# Reshaping a minibinder against a WYL domain-containing protein

The target, a WYL domain-containing protein from Enterobacteriaceae, or possibly one domain of it: MSAIEQKGQVKVTYASMENPEGISRTLSPTVIITVNGRQHVRAYDWGSSAFKDFVLSRFLDLPELIVPAPAPPRKDTAWEVIIPVRFIANPTLNKAQQEVIKRDYLLEPSEFNIRAPMIFYLCPENNLPKTDDEYAQATDASSHGPFIYPVLAVHAQTGEPIHKYRHAGER

The starting design, a 76-residue minibinder: MLVLSMSDDDPGREILIFPGPDGRLRPFVIDYFGPGPLPPEVRRANRRRFRREFRRLSPERRREVRRLLRRLRRQR

Computed backbone of the complex, before any changes:
């Protein structure tokens, strides 16, 4: 919290499934995000020169605050990209099935505006395809995929699958 | 599906209400602490959409939404 207010850097030890004992990272935090009760920190990661989201509970030690920071992080241009999302019954289902899904999920008109980086949470939290491979499965009429993904999310204006916008605005 | 923006102060809050596989309404909630709330015009658009979709719900579904929103407010 203090680093966000002072726009400072922190050194932390962050655990991941790849490195469960933790790796030292230097971060410039910009916002704290709670998604369905789980807290995340969005921060510029100086080691990778990119903005990333970190699960707050995975910080293993007290952060070492560096104030004033040696340099400001780059602008988080992706954070400012707003994507209009439309939720539809999967069109690979037949029309009668689509009507069942529209009623079950209270679709149409189901649109909502979201920051591009939040698409990374939207898709897994709501059983939406989050990769090209999952989308291909969802739209394969010869497979069980359309029943696994009875609702799809698309860009409200282009009609493209929403997961394709998860990196929008990144430098 | 219902979308509600609640962002008077810190934290900003965005709520998506979506039926789960069991037919019960489930929230998808994002809270922003710091410079995170959506722009005011986007929040207004989300609220207009919420009101429109809420009016289309059955009385039973509207009661369910109200109970859910009361629960979420207690958790703030």
């Amino acid at each position: 919290m203090s680093a966000i207010e002072q726009k400072g850097q922190v050194k932390v030890t962050y655990a991941s499934m790849e490195n469960p004992e933790g790796i030292s990272r230097t971060l410039s935090p910009t916002v704290i995000i709670t998604v369905n009760g789980r807290q995340h920190v969005r921060a510029y990661d100086w080691g990778s020169s990119a903005f990333k989201d970190f699960v707050l509970s995975r910080f293993l030690d007290l952060p070492e605050l560096i104030v004033p920071a040696p340099a400001p992080p780059r602008k988080d241009t992706a954070w400012e990209v707003i994507i209009p999302v439309r939720f539809i019954a999967n069109p690979t289902l037949n029309k009668a099935q689509q009507e069942v899904i529209k009623r079950d999920y209270l679709l149409e008109p189901s649109e909502f505006n979201i920051r591009a980086p939040m698409i990374f949470y939207l898709c897994p939290e709501n059983n939406l395809p989050k990769t090209d491979d999952e989308y291909a499965q969802a739209t394969d009429a010869s497979s069980h995929g359309p029943f696994i993904y009875p609702v799809l999310a698309v860009h409200a204006q282009t009609g493209e699958p929403i997961h394709k916008y998860r990196h929008a605005g990144e430098r | 599906m219902l979308v509600l923006s609640m962002s008077d102060d810190d934290p900003g809050r965005e709520i998506l209400i979506f039926p789960g596989p069991d037919g019960r309404l489930r929230p998808f909630v994002i809270d922003y602490f710091g410079p995170g709330p959506l722009p005011p015009e986007v929040r207004r658009a989300n609220r207009r959409r919420f009101r429109r979709e809420f009016r289309r719900l059955s009385p039973e579904r509207r009661r369910e939404v109200r109970r859910l929103l009361r629960r979420l407010r207690r958790q703030r």

The site has two main parts. On one side, the binder's third strand pairs with the target backbone from Ile32 to Asn36 and lays side chains against target Trp79, Met118, Tyr121 and Leu122. On the other, the binder's N-terminus and second strand cover target Phe87, Tyr105 and Phe112, while its first helix runs along target residues Glu108 to Asn113.

Every structure and every change in binding here is computed, not measured. Each trial modifies the working design, the best one so far.

## 1. V29L + R61S

Binder Val29, in the third strand, hydrogen-bonds through its backbone to target Asn36, while Arg61, in the second helix, grazes target Asp104 and Leu106. With V29L + R61S, the binder is predicted to underperform the working design, so both are dropped.

Leu29 keeps the backbone bonds, Ser61 has no lasting contact, and binder Pro19 comes off target Leu106. Poorer coverage of that leucine may be the cost.

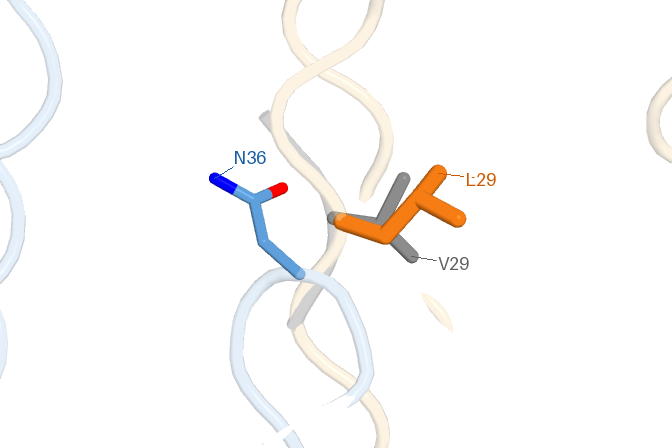
V29L beside target Asn36, with the old side chain in gray, the new one in orange and the target in blue. In every panel, a dashed line is a polar contact in that particular model; the discussion ignores those that don't recur across predictions.

## 2. P19V + D31T

Binder Pro19, in the second strand, rests on target Asp104, Tyr105 and Leu106, and Asp31, in the third, pairs with the backbone of target Thr34. P19V + D31T seems to leave predicted affinity intact and is not kept.

The pose shifts: Val19 touches only target Leu106, and Thr31 pairs with target Ile32. Binder Phe18 takes over from Leu16 on target Phe87 and Phe112, so gains and losses may cancel.

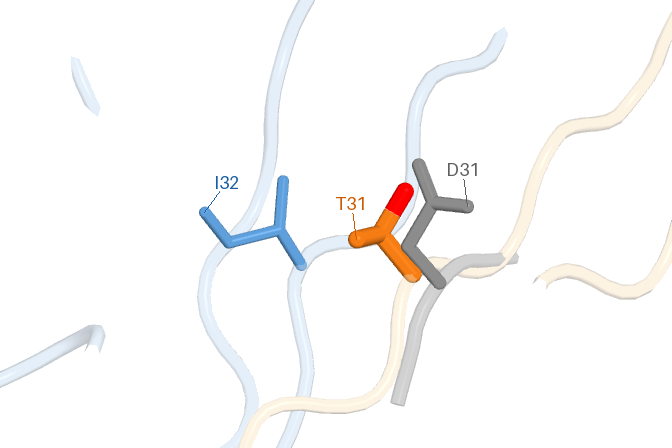
D31T beside target Ile32, with the old binder laid onto the new pose.

## 3. L38M + R56A

Binder Leu38, in the loop after the third strand, brushes target Ile82, Asn113 and Arg115. Arg56, in the first helix, bonds to the backbone of target Glu108. If L38M + R56A were made, binding would be expected to stay much the same, and the working design stands.

Met38 settles against target Ile114 and Arg115, perhaps making up for the bond that Ala56 cannot form.

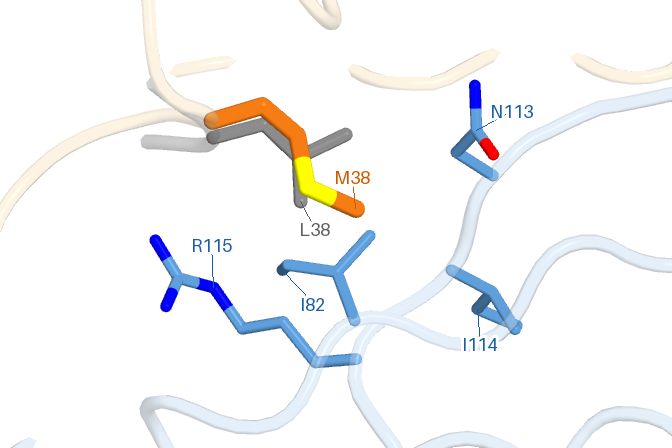
L38M among target Ile82, Asn113, Ile114 and Arg115.

## 4. G36P + P37G + R49Q

Binder loop residues Gly36 and Pro37 offer backbone hydrogen bonds to target Arg115, and Arg49, in the first helix, forms a salt bridge with target Glu111. The modelled complex bearing G36P + P37G + R49Q is likely tighter, and this becomes the working design.

Gly37 keeps the bond to target Arg115, Pro36 has no stable contact, and Gln49 bonds to the backbone of target Pro109 in place of the Glu111 contacts. These changes do not explain the gain, though moving the proline might ease the loop's shape.

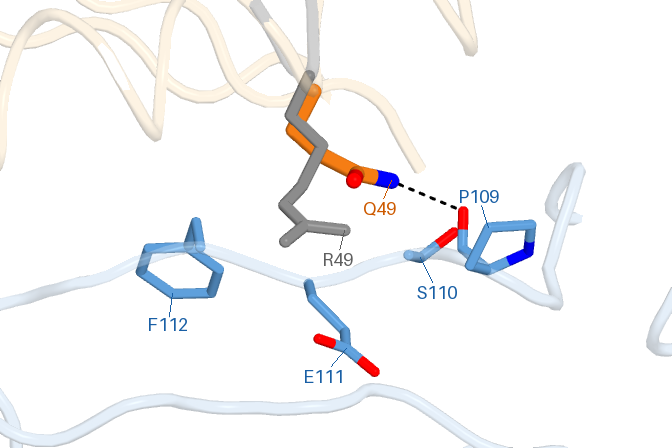
R49Q alongside target Pro109, Ser110, Glu111 and Phe112.

## 5. F28W + E53H

Binder Phe28, in the third strand, sits among target Val35, Tyr121, Leu122 and Glu125. Glu53, in the first helix, skims target Pro109 and Ser110. The prediction flags F28W + E53H as probably indistinguishable from the working design, and neither is kept.

Trp28 also reaches target Met118, and His53 packs and bonds with target Pro109. Phenylalanine may already fill this spot adequately.

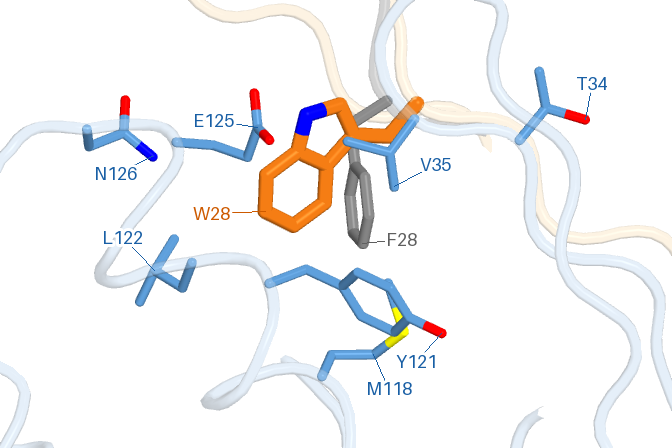
F28W among target Val35, Met118, Tyr121, Leu122 and Glu125, with the old binder superimposed on the new pose.

## 6. L16M + V29D + Q49M

Binder Leu16, in the second strand, lies on target Phe112. Val29 now only grazes target Thr34, and Gln49 bonds to target Pro109. Assessed with L16M + V29D + Q49M, the binder is predicted to fall behind the working design, which stays.

Met16 adds target Ile114, and Met49 trades its hydrogen bond for packing on target Glu111. That lost bond could matter, as could placing aspartate, a poor strand former, at binder position 29.

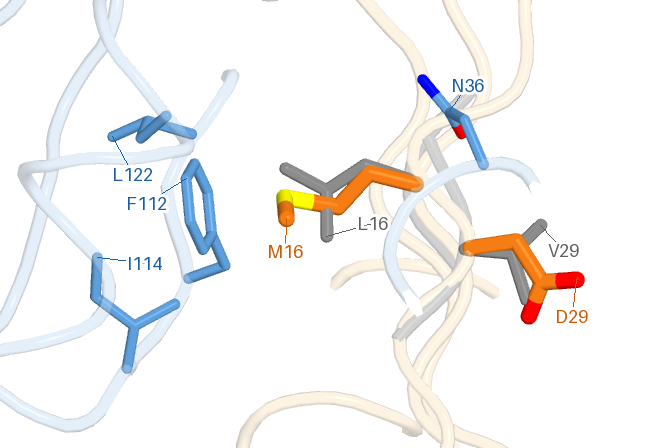
V29D and L16M with target Asn36, Phe112, Ile114 and Leu122.

## 7. P21V + D31A + E53M

These binder residues touch lightly: Pro21, in a loop, at target Tyr105, Asp31 at target Ile32, and Glu53 at target Pro109 and Ser110. P21V + D31A + E53M seems to diminish computed affinity and is set aside.

Ala31 pairs with the backbone of target Ile32, and Met53 packs more closely on its neighbours, so the contacts leave the loss unexplained.

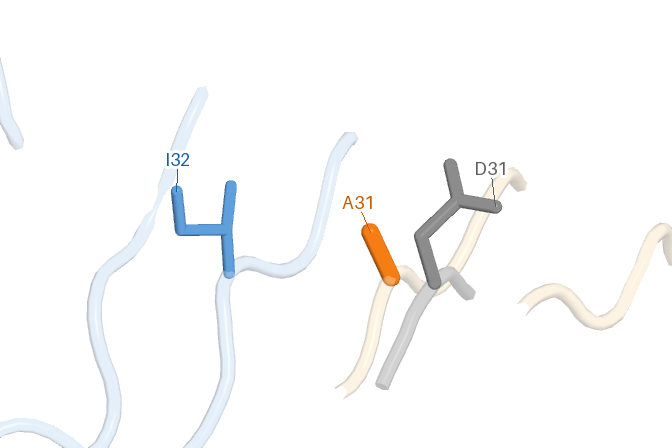
D31A next to target Ile32, with the old binder laid onto the new pose.

## 8. Y32L + G37R

Binder Tyr32, ending the third strand, leans on target Trp79, and the backbone of Gly37 bonds to target Arg115. If Y32L + G37R were made, predicted binding would probably be compromised, so the pair is left out.

Leu32 contacts target Val31, Ile33 and Trp79, and Arg37 keeps the backbone bond. Arginine may sit badly near the positive target Arg115, or the loop may need glycine's flexibility, but the substitutions are not separated here.

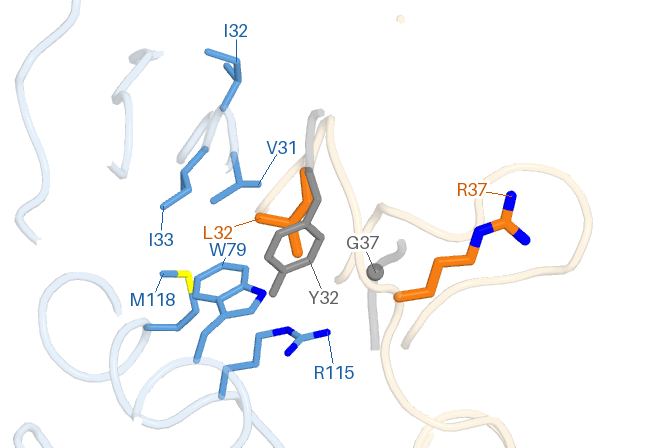
Y32L and G37R with target Val31, Ile33, Trp79 and Arg115.

## 9. P27N + L38S + N46I

Binder Pro27, in the third strand, just reaches target Asn36. Leu38 brushes target Ile82 and Arg115, and Asn46, in the first helix, grazes target Asn113. The modelled complex with P27N + L38S + N46I is likely no different in strength, and nothing is carried forward.

The new residues make little or no contact. The pose shifts, with binder Met1 leaving target Phe87 and binder Pro21 settling on target Tyr105, possibly an even exchange.

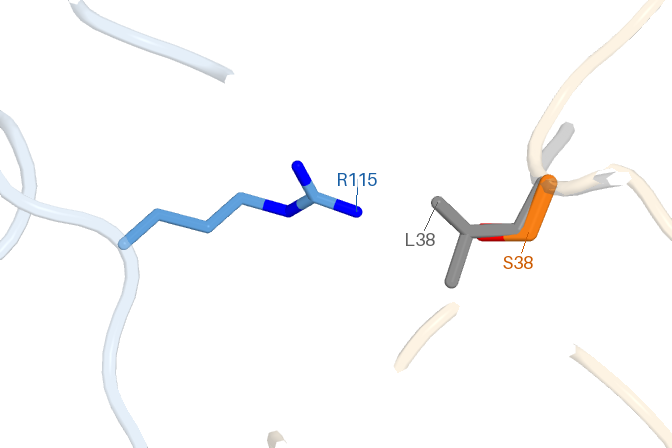
L38S near target Arg115, with the old binder superimposed on the new pose.

## 10. P36R + P39S

Neither Pro36 nor Pro39 in the binder loop holds a lasting contact. P36R + P39S is computed to be probably indistinguishable from the working design, which is retained.

Arg36 and Ser39 also stay clear of the target, which may explain the tolerance, although the pose moves and the binder's N-terminus loses some contacts.

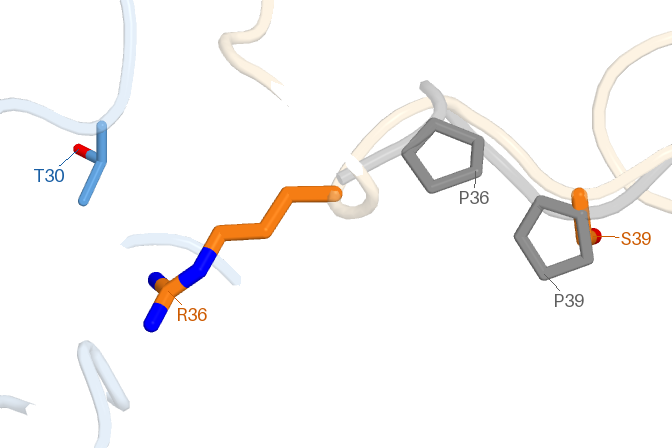
P36R and P39S with target Thr30, the old binder laid onto the new pose.

## 11. D31G + L38F

Binder Asp31 lightly touches target Ile32, as Leu38 does target Ile82 and Arg115. With D31G + L38F, the binder is predicted to underperform by a wide margin, and both are discarded.

Gly31 pairs with target Ile32, and Phe38 presses on target Ile82 and Arg115, so the contacts give no warning. Glycine may destabilize the pairing strand, or the rigid ring may strain the loop.

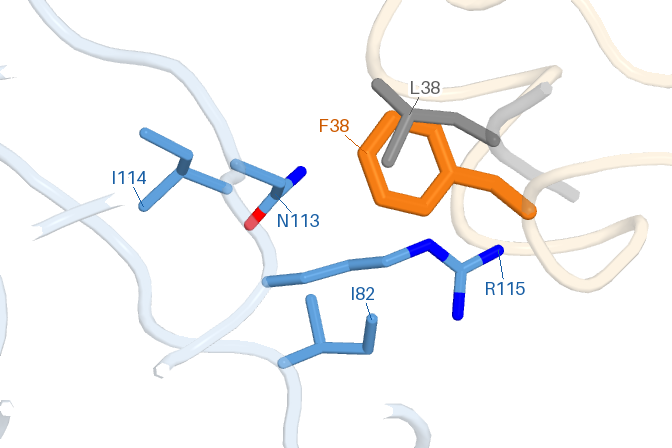
L38F among target Ile82, Asn113, Ile114 and Arg115.

## 12. L16F + G37R

Binder Leu16 rests on target Phe112, and Gly37 bonds to target Arg115. L16F + G37R seems to lower predicted affinity and is not adopted.

Phe16 extends to target Ile114, and Arg37 preserves the backbone bond. G37R has now accompanied a loss with two different partners, which casts suspicion on it.

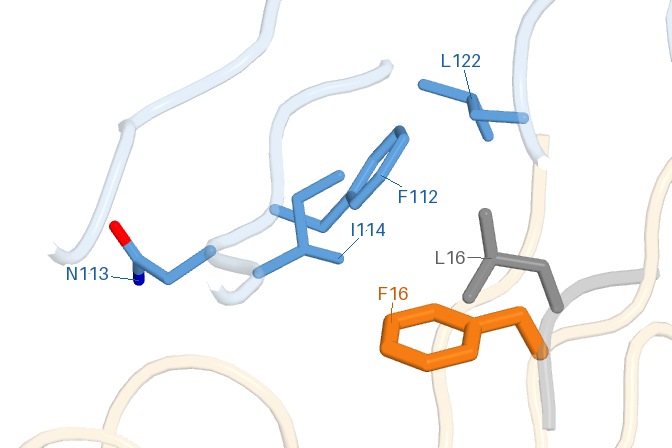
L16F against target Phe112, Asn113, Ile114 and Leu122.

## 13. M1Q + L16Y + D31V

Binder Met1 lies against target Phe87, with backbone bonds to target Tyr105 and Ser110. Leu16 covers target Phe112, and Asp31 grazes target Ile32. If M1Q + L16Y + D31V were made, binding would be expected to suffer, so the working design stands.

Tyr16 gains a bond to the backbone of target Asn113, and Val31 pairs with target Thr34. Gln1, however, is left bonding to the backbone of target Leu106. Losing methionine's hydrophobic contact is one plausible cause.

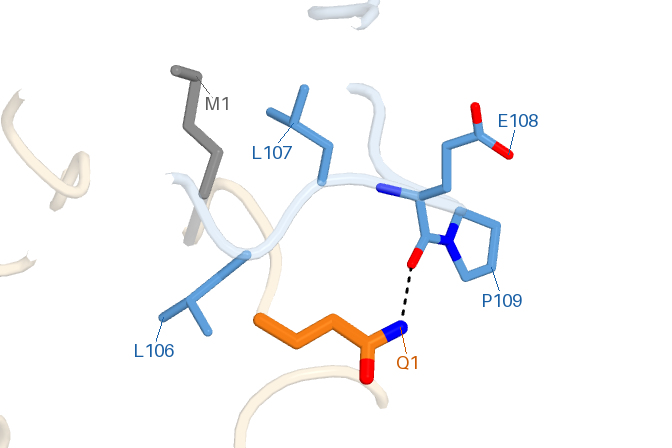
M1Q near target Leu106, Leu107, Glu108 and Pro109, with the old binder laid onto the new pose.

## 14. L16F + Y32L

Binder Leu16 and Tyr32 sit on target Phe112 and Trp79, respectively. The modelled complex bearing L16F + Y32L is likely no tighter or looser, and the pair is not kept.

Phe16 again adds target Ile114, and Leu32 adds target Val31 and Ile33. Since they are tolerated together, G37R is the likelier source of the losses in trials 8 and 12.

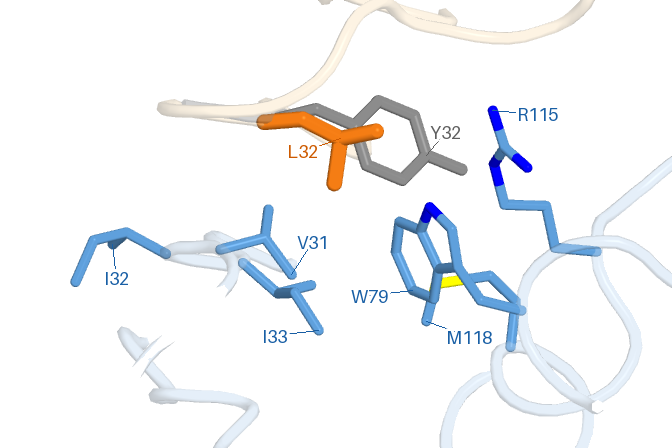
Y32L among target Val31, Ile33, Trp79, Arg115 and Met118.

## 15. P27Y + R61K

Binder Pro27 only skims target Asn36, and Arg61 has no settled contact. The prediction flags P27Y + R61K as probably tighter, and both enter the working design.

Tyr27 pairs with the backbone of target Asn36, packs against that residue and bonds to the backbone of target Gly37. Binder Arg26 also closes on target Asn36. Proline lacks an amide hydrogen, so replacing it plausibly extends the strand pairing, but Asn27 did not do this in trial 9, suggesting that the side chain matters too. Lys61 stays off the target, although its contribution is not isolated.

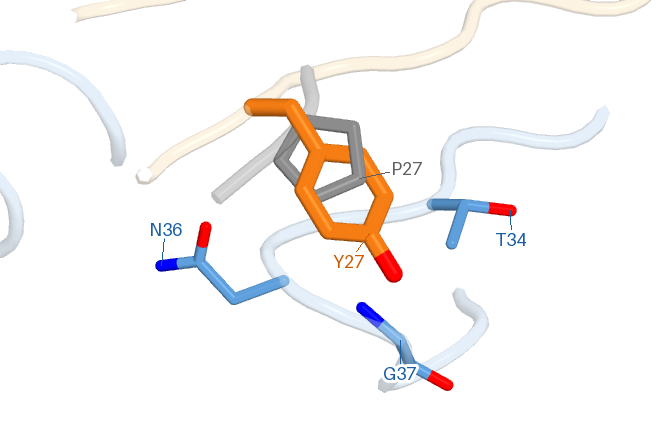
P27Y beside target Thr34, Asn36 and Gly37, with the old binder superimposed on the new pose.

## 16. R26H + Y27L

Binder Arg26 leans on target Asn36 and bonds to the backbone of target Glu125, while Tyr27 engages target Asn36 and Gly37. Assessed with R26H + Y27L, the binder is predicted to fall far behind, and both are rejected.

Leu27 retains the backbone bonds but loses the ring's packing and the bond to target Gly37. His26 bonds to target Asn36 and lets go of target Glu125. Backbone pairing alone appears insufficient here.

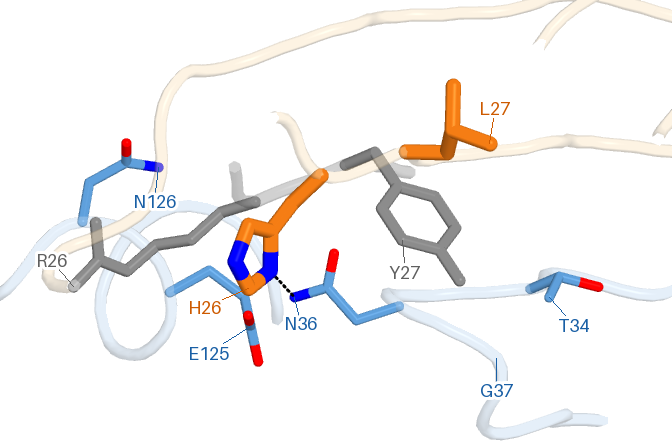
Y27L and R26H with target Thr34, Asn36, Gly37, Glu125 and Asn126.

## 17. G12D + Y32L

Binder Gly12, in a loop, makes no lasting contact. Tyr32 now lies against target Val31, Trp79 and Arg115, hydrogen-bonding to the last. G12D + Y32L seems to enhance predicted affinity, and both are kept.

Asp12 stays off the target, and Leu32 retains target Val31 and Trp79. Binder Pro35 and Pro36 settle on target Trp79 and Glu80, and binder Asn46 bonds to target Asn113, while binder Phe33 leaves target Ile4 and Pro29. The smaller leucine may let the loop reseat. Yet earlier pairs containing Y32L brought no gain, so Asp12 or the changed background may be needed.

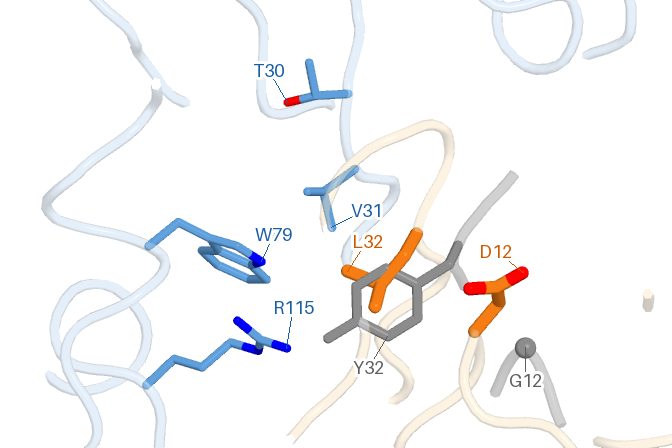
Y32L and G12D with target Thr30, Val31, Trp79 and Arg115.

## The final design and what the target wants

The best design overall: MLVLSMSDDDPDREILIFPGPDGRLRYFVIDLFGPPGLPPEVRRANRRQFRREFRRLSPEKRREVRRLLRRLRRQR

It carries G12D + P27Y + Y32L + G36P + P37G + R49Q + R61K and is predicted to bind far better than the start, with a confidently modelled interface.

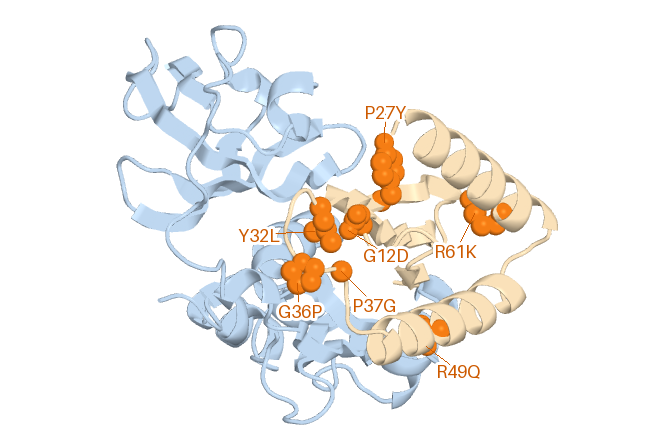
The final complex, with the target in pale blue, the binder in pale orange and side chains that differ from the start as orange spheres.

The predictions favor a binder strand paired along target Thr30 to Asn36. At one end, they prefer binder Arg26 and Tyr27, side chains that can both pack and hydrogen-bond around target Asn36, Gly37 and Glu125. Along the strand, hydrophobic binder Phe28, Ile30 and Leu32 cover the surface from target Tyr121 to Trp79.

Binder Met1, Val3 and Leu16 supply nonpolar cover for target Phe87 and Phe112. Polar Asn46, Gln49 and Arg56 tie the binder's first helix to target Asn113 and the nearby backbone. Beside target Arg115, the favored binder loop has Pro36 followed by Gly37.

The predictions argue against arginine at binder position 37, and strongly against D31G + L38F and R26H + Y27L. Aspartate at binder position 29 and glutamine at position 1 are also suspect, though neither is tested alone. Added contacts are a poor guide by themselves, since several designs gain them with no gain in predicted binding.